# Substitutions in a minibinder against an HPr family phosphocarrier protein

The target is an HPr family phosphocarrier protein from Oscillospiraceae.

Target sequence: MYSTNIAISGIEKARAFVALTAKYPQIKITLNHNEYSIDAHSIIGILSLDLSKPIYLEAESDDMDAFIEELKPFTV

Starting binder sequence: SKEEMEDLLFEIVDAFQQEARKGPKRDPQDIKREVFERYLGGLPDTPAVRDLRRQANEVIERIIARIRANQ

Computed backbone of the complex, before any changes:
């Protein structure tokens, strides 16, 4: 399991993040804020979060190296 | 196309949030109606546009619920 805090600040970052998770449909990705947890493959879920605050990302897969590298621009 | 519908979804949500930030006195449902007319009012009644409206409504209703819970 991999975990980190991310920031999705602004609509342009939200577009980029949705595109990123779409490239890795095999990775189980959960976004957590307070008591809320949503599936990061859900565009509705992502856009519904309070994106003004850091989000705790958890990812689980056998092979995540490429995803983790592409996630770095969002990592805080 | 799917990409065009997703682009519109992002624009609708962004426009809603920009208007919501301008003043605490505006009813969020009025803002939603205004944004929907602006971005969806000229589009044909196709399954893709109906799905876009459904998704935009779901996102915006979740945002409204979160805002009201925090007040």
């Amino acid at each position: 399991m991999y975990s980190t805090n991310i920031a999705i600040s602004g609509i342009e970052k939200a577009r980029a993040f949705v595109a990123l998770t779409a490239k890795y449909p095999q990775i189980k990705i959960t976004l957590n804020h307070n008591e809320y947890s949503i599936d990061a493959h859900s565009i509705i879920g992502i856009l519904s979060l309070d994106l003004s605050k850091p989000i705790y990302l958890e990812a689980e897969s056998d092979d995540m190296d490429a995803f983790i590298e592409e996630l770095k621009p969002f990592t805080v | 196309s799917k990409e065009e519908m997703e682009d519109l979804l992002f624009e609708i949500v962004d426009a809603f949030q920009q208007e919501a930030r301008k003043g605490p006195k505006r009813d969020p449902q009025d803002i939603k109606r205004e944004v929907f007319e602006r971005y969806l009012g000229g589009l044909p009644d196709t399954p893709a546009v109906r799905d876009l409206r459904r998704q935009a409504n779901e996102v915006i209703e979740r945002i409204i619920a979160r805002i009201r819970a925090n007040q």

All structures and binding outcomes here are computed predictions, with no experiment behind them.

## Trial 1: D7Y and V59F

How do D7Y and V59F affect the binder's recognition of the target?

Predicted recognition suffers greatly against the reference, meaning the best design so far, here the starting binder. Binder Asp7, in helix 1, forms a salt bridge with target Arg15, while binder Val59, in helix 3, rests against target Ile44 and Leu47. The variant cannot be placed reliably on the target, so its contacts are unknown. Either the lost charge or the bulk of the new rings could be responsible, and neither substitution is kept.

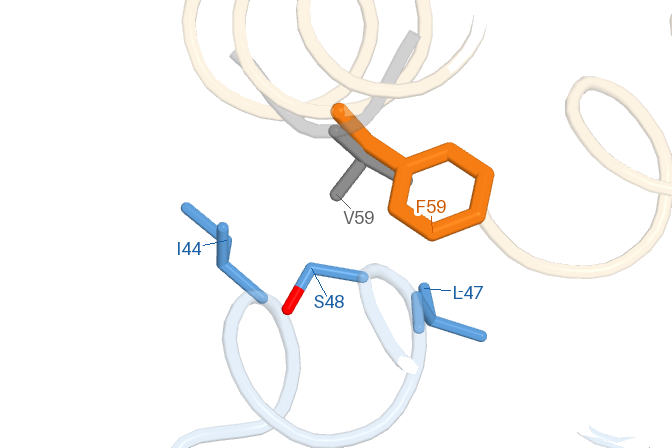
V59F beside target Ile44, Leu47 and Ser48, with the old side chain gray, the new one orange and target residues blue. Throughout, dashed lines are the polar contacts of just the one model drawn; the text counts only contacts that most of the models share.

## Trial 2: E6W and F10Q

Could E6W and F10Q weaken the interaction?

Yes, they are predicted to weaken it severely. In helix 1, binder Glu6 touches target Ile43, and binder Phe10 covers target Ile11, Ala14, Arg15, Val18, Ile43 and Leu47. No dependable complex emerges after the change. Polar glutamine probably suits this largely hydrophobic patch poorly, though the bulky tryptophan may contribute. The reference stands.

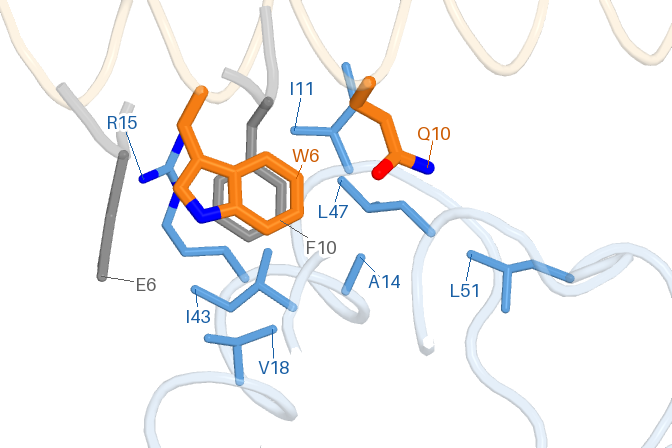
F10Q and E6W, with target residues including Ile11, Arg15, Ile43 and Leu47.

## Trial 3: F10M and R62Q

Do F10M and R62Q leave the binder gripping the target better or worse than the reference does?

Worse, by prediction. Binder Met10 still reaches target Ile11, Arg15, Ile43 and Leu47, but loses the ring's contacts with Ala14 and Val18. In helix 3, binder Arg62 lies against target Ser48, and Gln62 hydrogen-bonds to that serine instead. A new hydrogen bond does not guarantee a better interface. Which substitution does the harm is unresolved, and both are dropped.

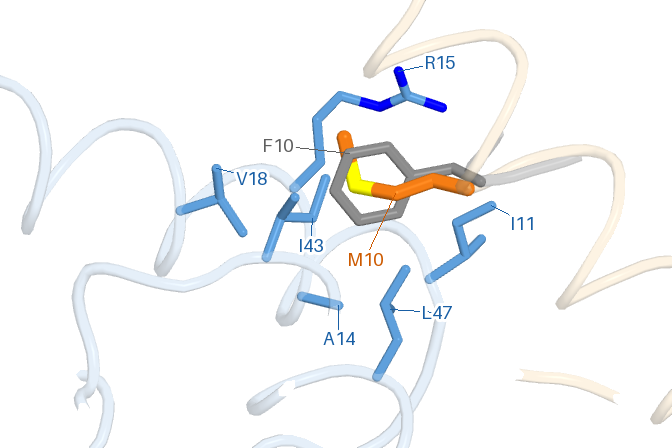
F10M among target Ile11, Ala14, Arg15, Val18, Ile43 and Leu47.

## Trial 4: F10I and Q55M

Do F10I and Q55M strengthen the binder's hold on the target?

Yes, predicted binding strengthens, and both enter the reference. Binder Ile10 meets the same target residues as Met10, so contact with target Ala14 and Val18 appears dispensable. In helix 3, binder Met55 takes over the contact of Gln55 with target Ile44. A nonpolar side chain plausibly suits that isoleucine better than an amide does, but the gain cannot be assigned to either substitution alone.

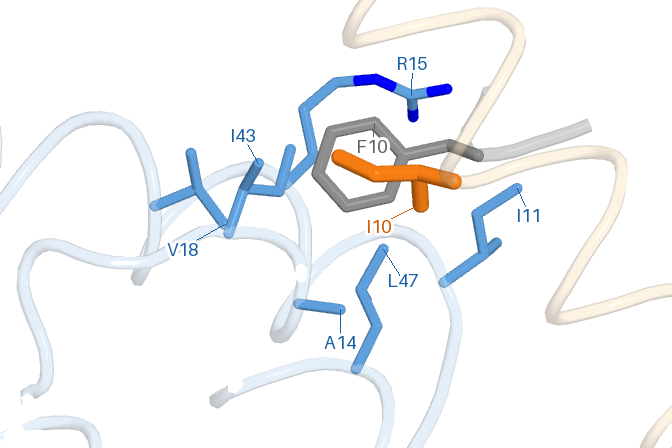
F10I among target Ile11, Ala14, Arg15, Val18, Ile43 and Leu47.

## Trial 5: G23A

What does G23A do to recognition of the target?

Predicted recognition looks essentially the same. Position 23 sits in a binder loop, where neither glycine nor alanine makes lasting contact with the target. The added methyl group seems to matter little, and the reference keeps Gly23.

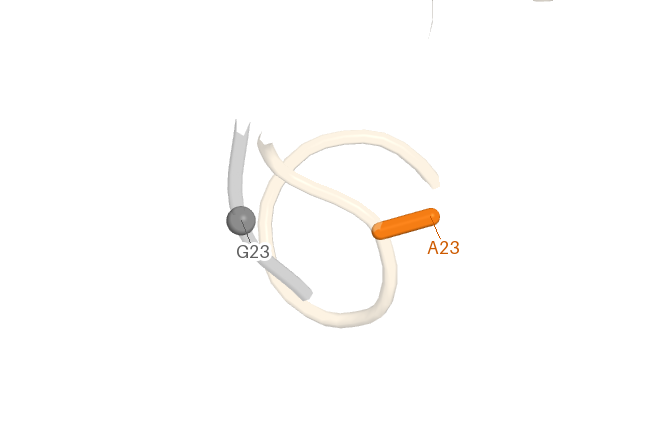
G23A, with the old binder overlaid on the new pose and no target residue near enough to draw.

## Trial 6: E6D

Could E6D weaken the interaction?

Unlikely; it is expected to stay similar. Binder Asp6 touches target Ile43 just as Glu6 does. Aspartate retains the negative charge and is one carbon shorter, so glutamate's extra reach appears unnecessary. With no gain, Glu6 stays.

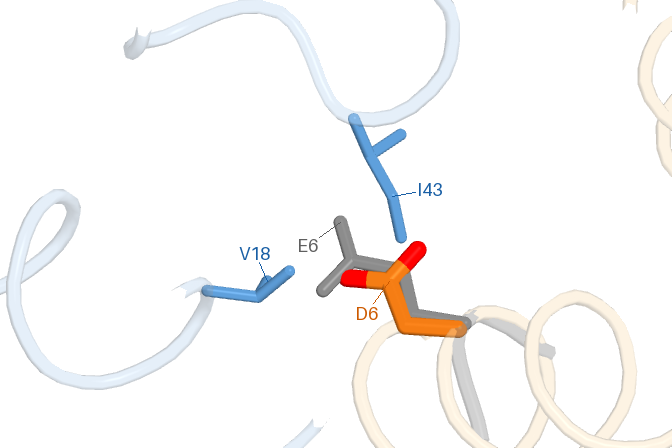
E6D near target Val18 and Ile43.

## Trial 7: P47E and R62K

With P47E and R62K, does the binder engage the target better or worse than the reference does?

Predicted binding is worse. Binder position 47, in helix 3, has no persistent target contact as proline or glutamate. Binder Lys62 keeps arginine's charge and its contact with target Ser48, but the neighbouring binder Ile63, which touches that serine in the reference, no longer does. This hints that charge alone is insufficient at position 62, although P47E could act indirectly through the helix. Neither is kept.

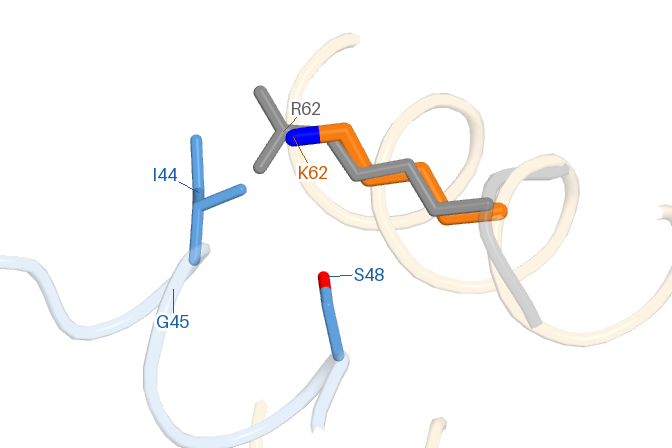
R62K near target Ile44, Gly45 and Ser48.

## Trial 8: L9W

Does L9W strengthen the binder's hold?

No, predicted binding becomes far weaker. Binder Leu9, in helix 1, nestles against target Ile43 and Leu47, whereas the Trp9 variant finds no convincing position on the target. This substitution stands alone, so the loss belongs to it. Tryptophan is also hydrophobic, which suggests that its size and rigid shape are the problem. Leu9 stays.

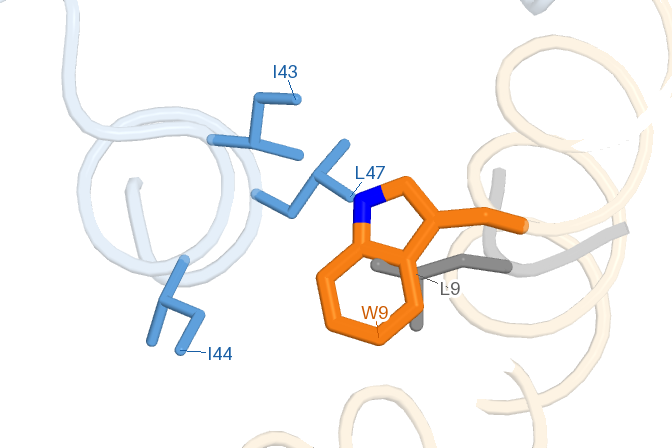
L9W beside target Ile43, Ile44 and Leu47.

## Trial 9: L9Y and I63R

How does recognition respond to L9Y and I63R?

It suffers badly in the prediction. Binder Leu9 meets target Ile43 and Leu47, and binder Ile63 meets target Ser48, but the variant's placement is too uncertain to assign contacts. Tyrosine may fit position 9 as poorly as tryptophan, while arginine puts a long, charged side chain in place of a compact, nonpolar one. Both are discarded.

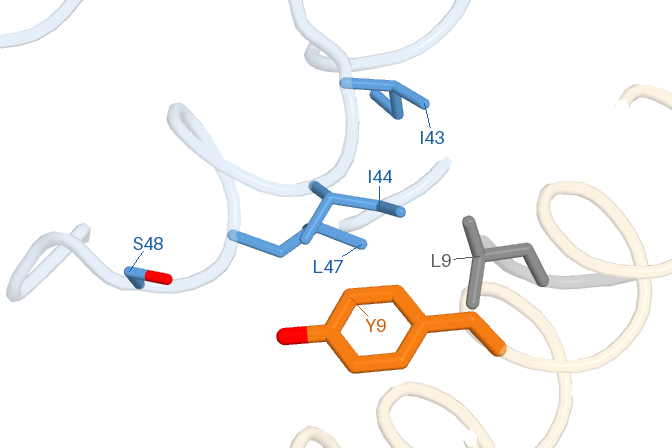
L9Y beside target Ile43, Ile44, Leu47 and Ser48.

## Trial 10: V59L and R66H

Could V59L and R66H weaken the interaction?

Yes, a large loss is predicted. Binder Val59 sits against target Ile44 and Leu47. Further along helix 3, Arg66 touches target Tyr36 and Asp50 and hydrogen-bonds to the backbone of Ser48. The variant yields no trustworthy bound structure. Leucine may crowd the interface, or histidine may be too short to preserve the hydrogen bond. The reference is unchanged.

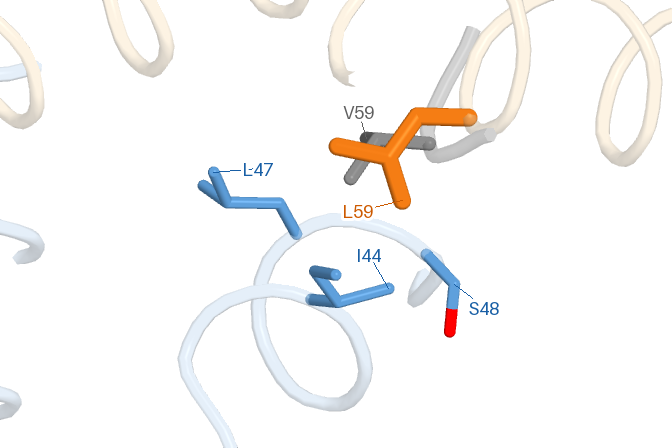
V59L beside target Ile44, Leu47 and Ser48.

## Trial 11: L9H and E11S

How does a binder carrying L9H and E11S compare with the reference?

It is predicted to bind far worse, and both substitutions are dropped. Binder Glu11, in helix 1, only grazes target Ile11, while binder Leu9 lies against target Ile43 and Leu47. The new side chains cannot be located reliably against the target. The polar histidine ring is the likelier cause, given the other results at position 9, but E11S is not ruled out.

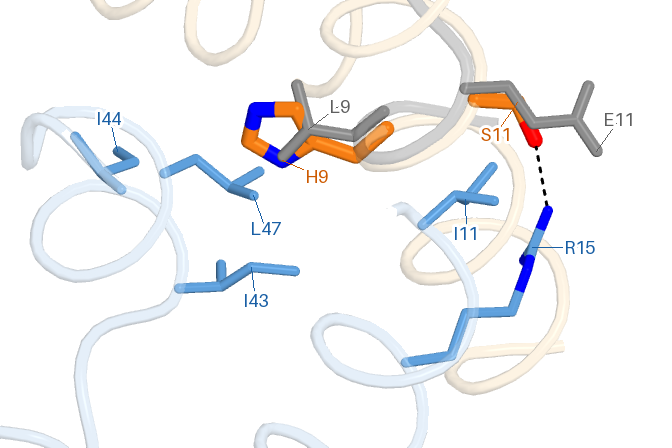
L9H and E11S with target Ile11, Arg15, Ile43, Ile44 and Leu47.

## Trial 12: E6V and R62F

Do E6V and R62F tighten the binder's hold?

No, computed binding gets much weaker. Binder Val6 preserves the contact of Glu6 with target Ile43, and binder Phe62 adds target Tyr36 to arginine's contact with Ser48. Binder Ile63, however, loses touch with that serine, as in trial 7. These modest shifts do not explain so large a drop. Neither substitution is kept.

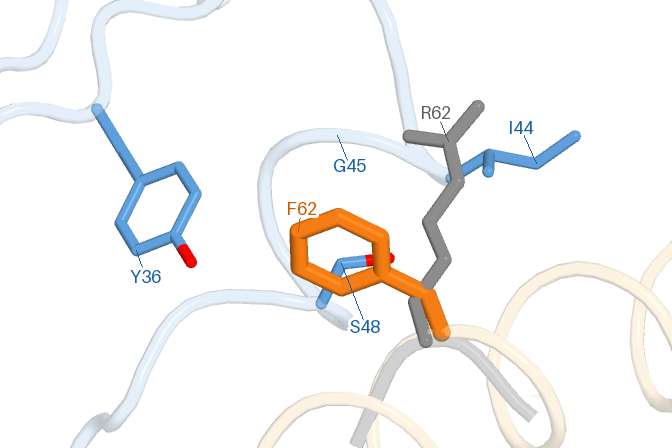
R62F near target Tyr36, Ile44, Gly45 and Ser48.

## Trial 13: D51E and V59T

What effect do D51E and V59T have on recognition?

Predicted recognition improves, and both join the reference. Binder position 51, in helix 3, makes no sustained target contact before or after. Where binder Val59 meets target Ile44 and Leu47, Thr59 meets Leu47 and Ser48, and binder Arg62 now also reaches target Ile44. Threonine has roughly valine's size and branching, with a hydroxyl that may suit the boundary between a leucine and a serine. That is a plausible explanation, but D51E may also contribute.

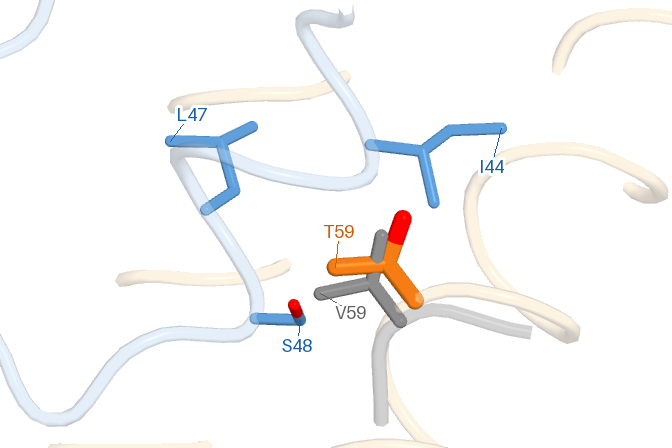
V59T beside target Ile44, Leu47 and Ser48.

## Trial 14: Q17N

Could Q17N weaken the interaction?

Unlikely; it is predicted to strengthen it, and Asn17 enters the reference. Binder Gln17, in helix 1, just brushes target Leu47 and Leu49, while the shorter asparagine has no regular target contact. Binder Glu11 also loses its contact with target Ile11. The contacts do not explain the gain, though withdrawing a polar amide from the leucines might help.

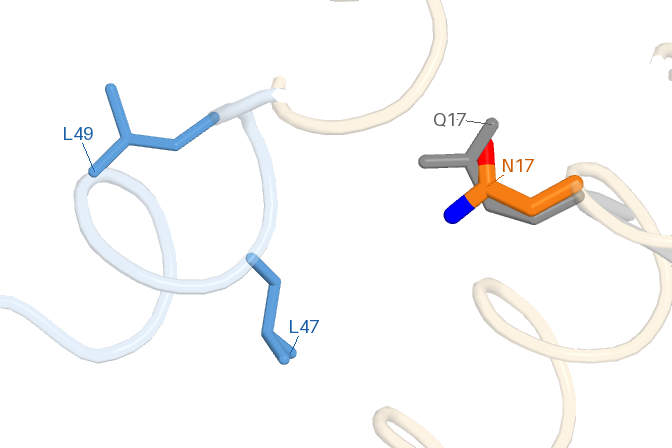
Q17N with target Leu47 and Leu49.

## Trial 15: N57D

Does N57D leave the binder holding the target better or worse than the reference does?

Neither; predicted binding looks about equal. Although binder position 57 lies in helix 3, neither asparagine nor aspartate consistently touches the target. The added negative charge appears tolerated there, and the reference retains Asn57.

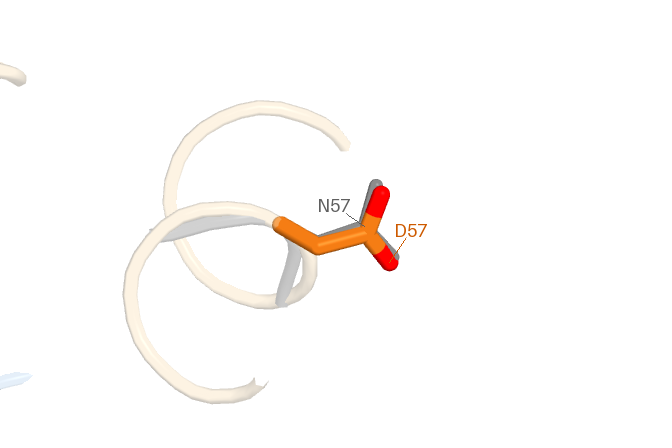
N57D, with no target residue close enough to be shown.

## Trial 16: D7W and T59L

Do D7W and T59L strengthen the binder's hold?

No, binding is predicted to fall sharply. Binder Asp7 pairs with target Arg15, and binder Thr59 rests on target Leu47 and Ser48; with both replaced, no clear binding arrangement emerges. Tryptophan cannot form the salt bridge, and leucine may be too large for position 59. As in trial 1, the two effects cannot be separated. The reference stands.

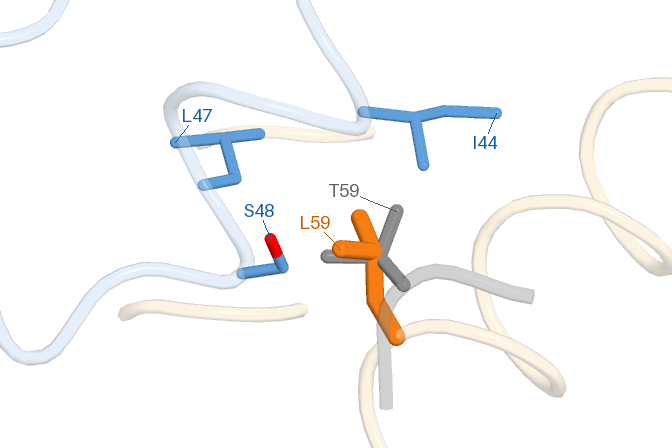
T59L beside target Ile44, Leu47 and Ser48.

## Trial 17: M55L and T59Y

How do M55L and T59Y affect recognition?

Predicted recognition suffers heavily, and neither is kept. Binder Met55 lies against target Ile44, and binder Thr59 against target Leu47 and Ser48, but the variant has no reliable placement. Crowding by tyrosine would fit the other trials that enlarge position 59, although exchanging flexible methionine for branched leucine may also carry a cost.

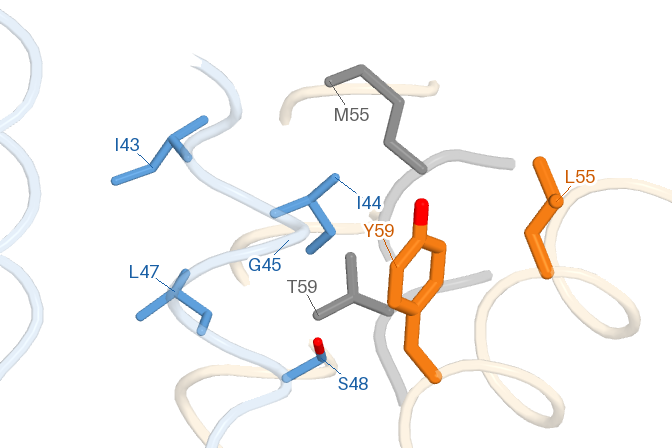
T59Y and M55L with target Ile43, Ile44, Gly45, Leu47 and Ser48.

## The design with F10I, Q17N, D51E, Q55M and V59T

The best design overall comes from trial 14. It has a confidently modelled interface and is predicted to bind far better than the starting binder.

Final binder sequence: SKEEMEDLLIEIVDAFNQEARKGPKRDPQDIKREVFERYLGGLPDTPAVRELRRMANETIERIIARIRANQ

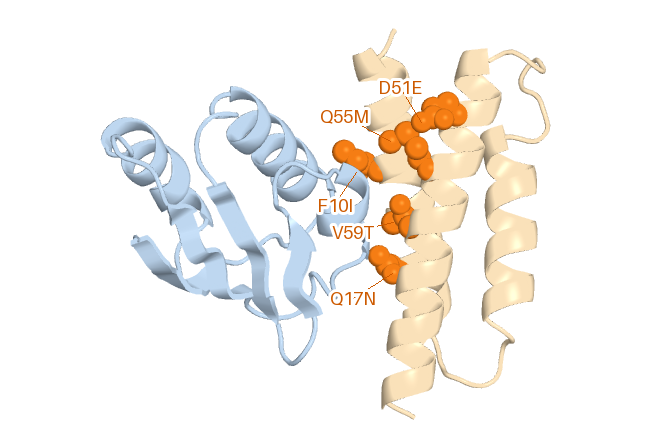
The whole final complex, with the target pale blue, the binder pale orange and side chains that differ from the start as orange spheres.

## What does this target want from a binder?

The predictions favor two binder helices covering the hydrophobic surface of target Ile11, Ile43, Ile44 and Leu47. In helix 1, they favor aliphatic side chains: Leu9 against target Ile43 and Leu47, Ile10 across target Ile11, Arg15, Ile43 and Leu47, and Val13 on target Leu47. Acidic binder residues flank these, with Asp7 forming the salt bridge to target Arg15, Asp14 touching target Ile11, and either glutamate or aspartate at position 6 touching target Ile43.

In helix 3, the favored design places Met55 and Glu58 on target Ile44 and a small, branched Thr59 on target Leu47 and Ser48. Binder Arg62 spans target Ile44 and Ser48, binder Ile63 meets that serine, and binder Arg66 hydrogen-bonds to its backbone while touching target Tyr36 and Asp50. At the edge of the interface, the predictions prefer asparagine to glutamine at binder position 17.

They disfavor rings at binder position 9, most clearly tryptophan. They also disfavor designs that enlarge position 59, put glutamine at position 10, or replace binder Asp7, Arg62, Ile63 or Arg66, though these warnings rest on paired substitutions and are less certain.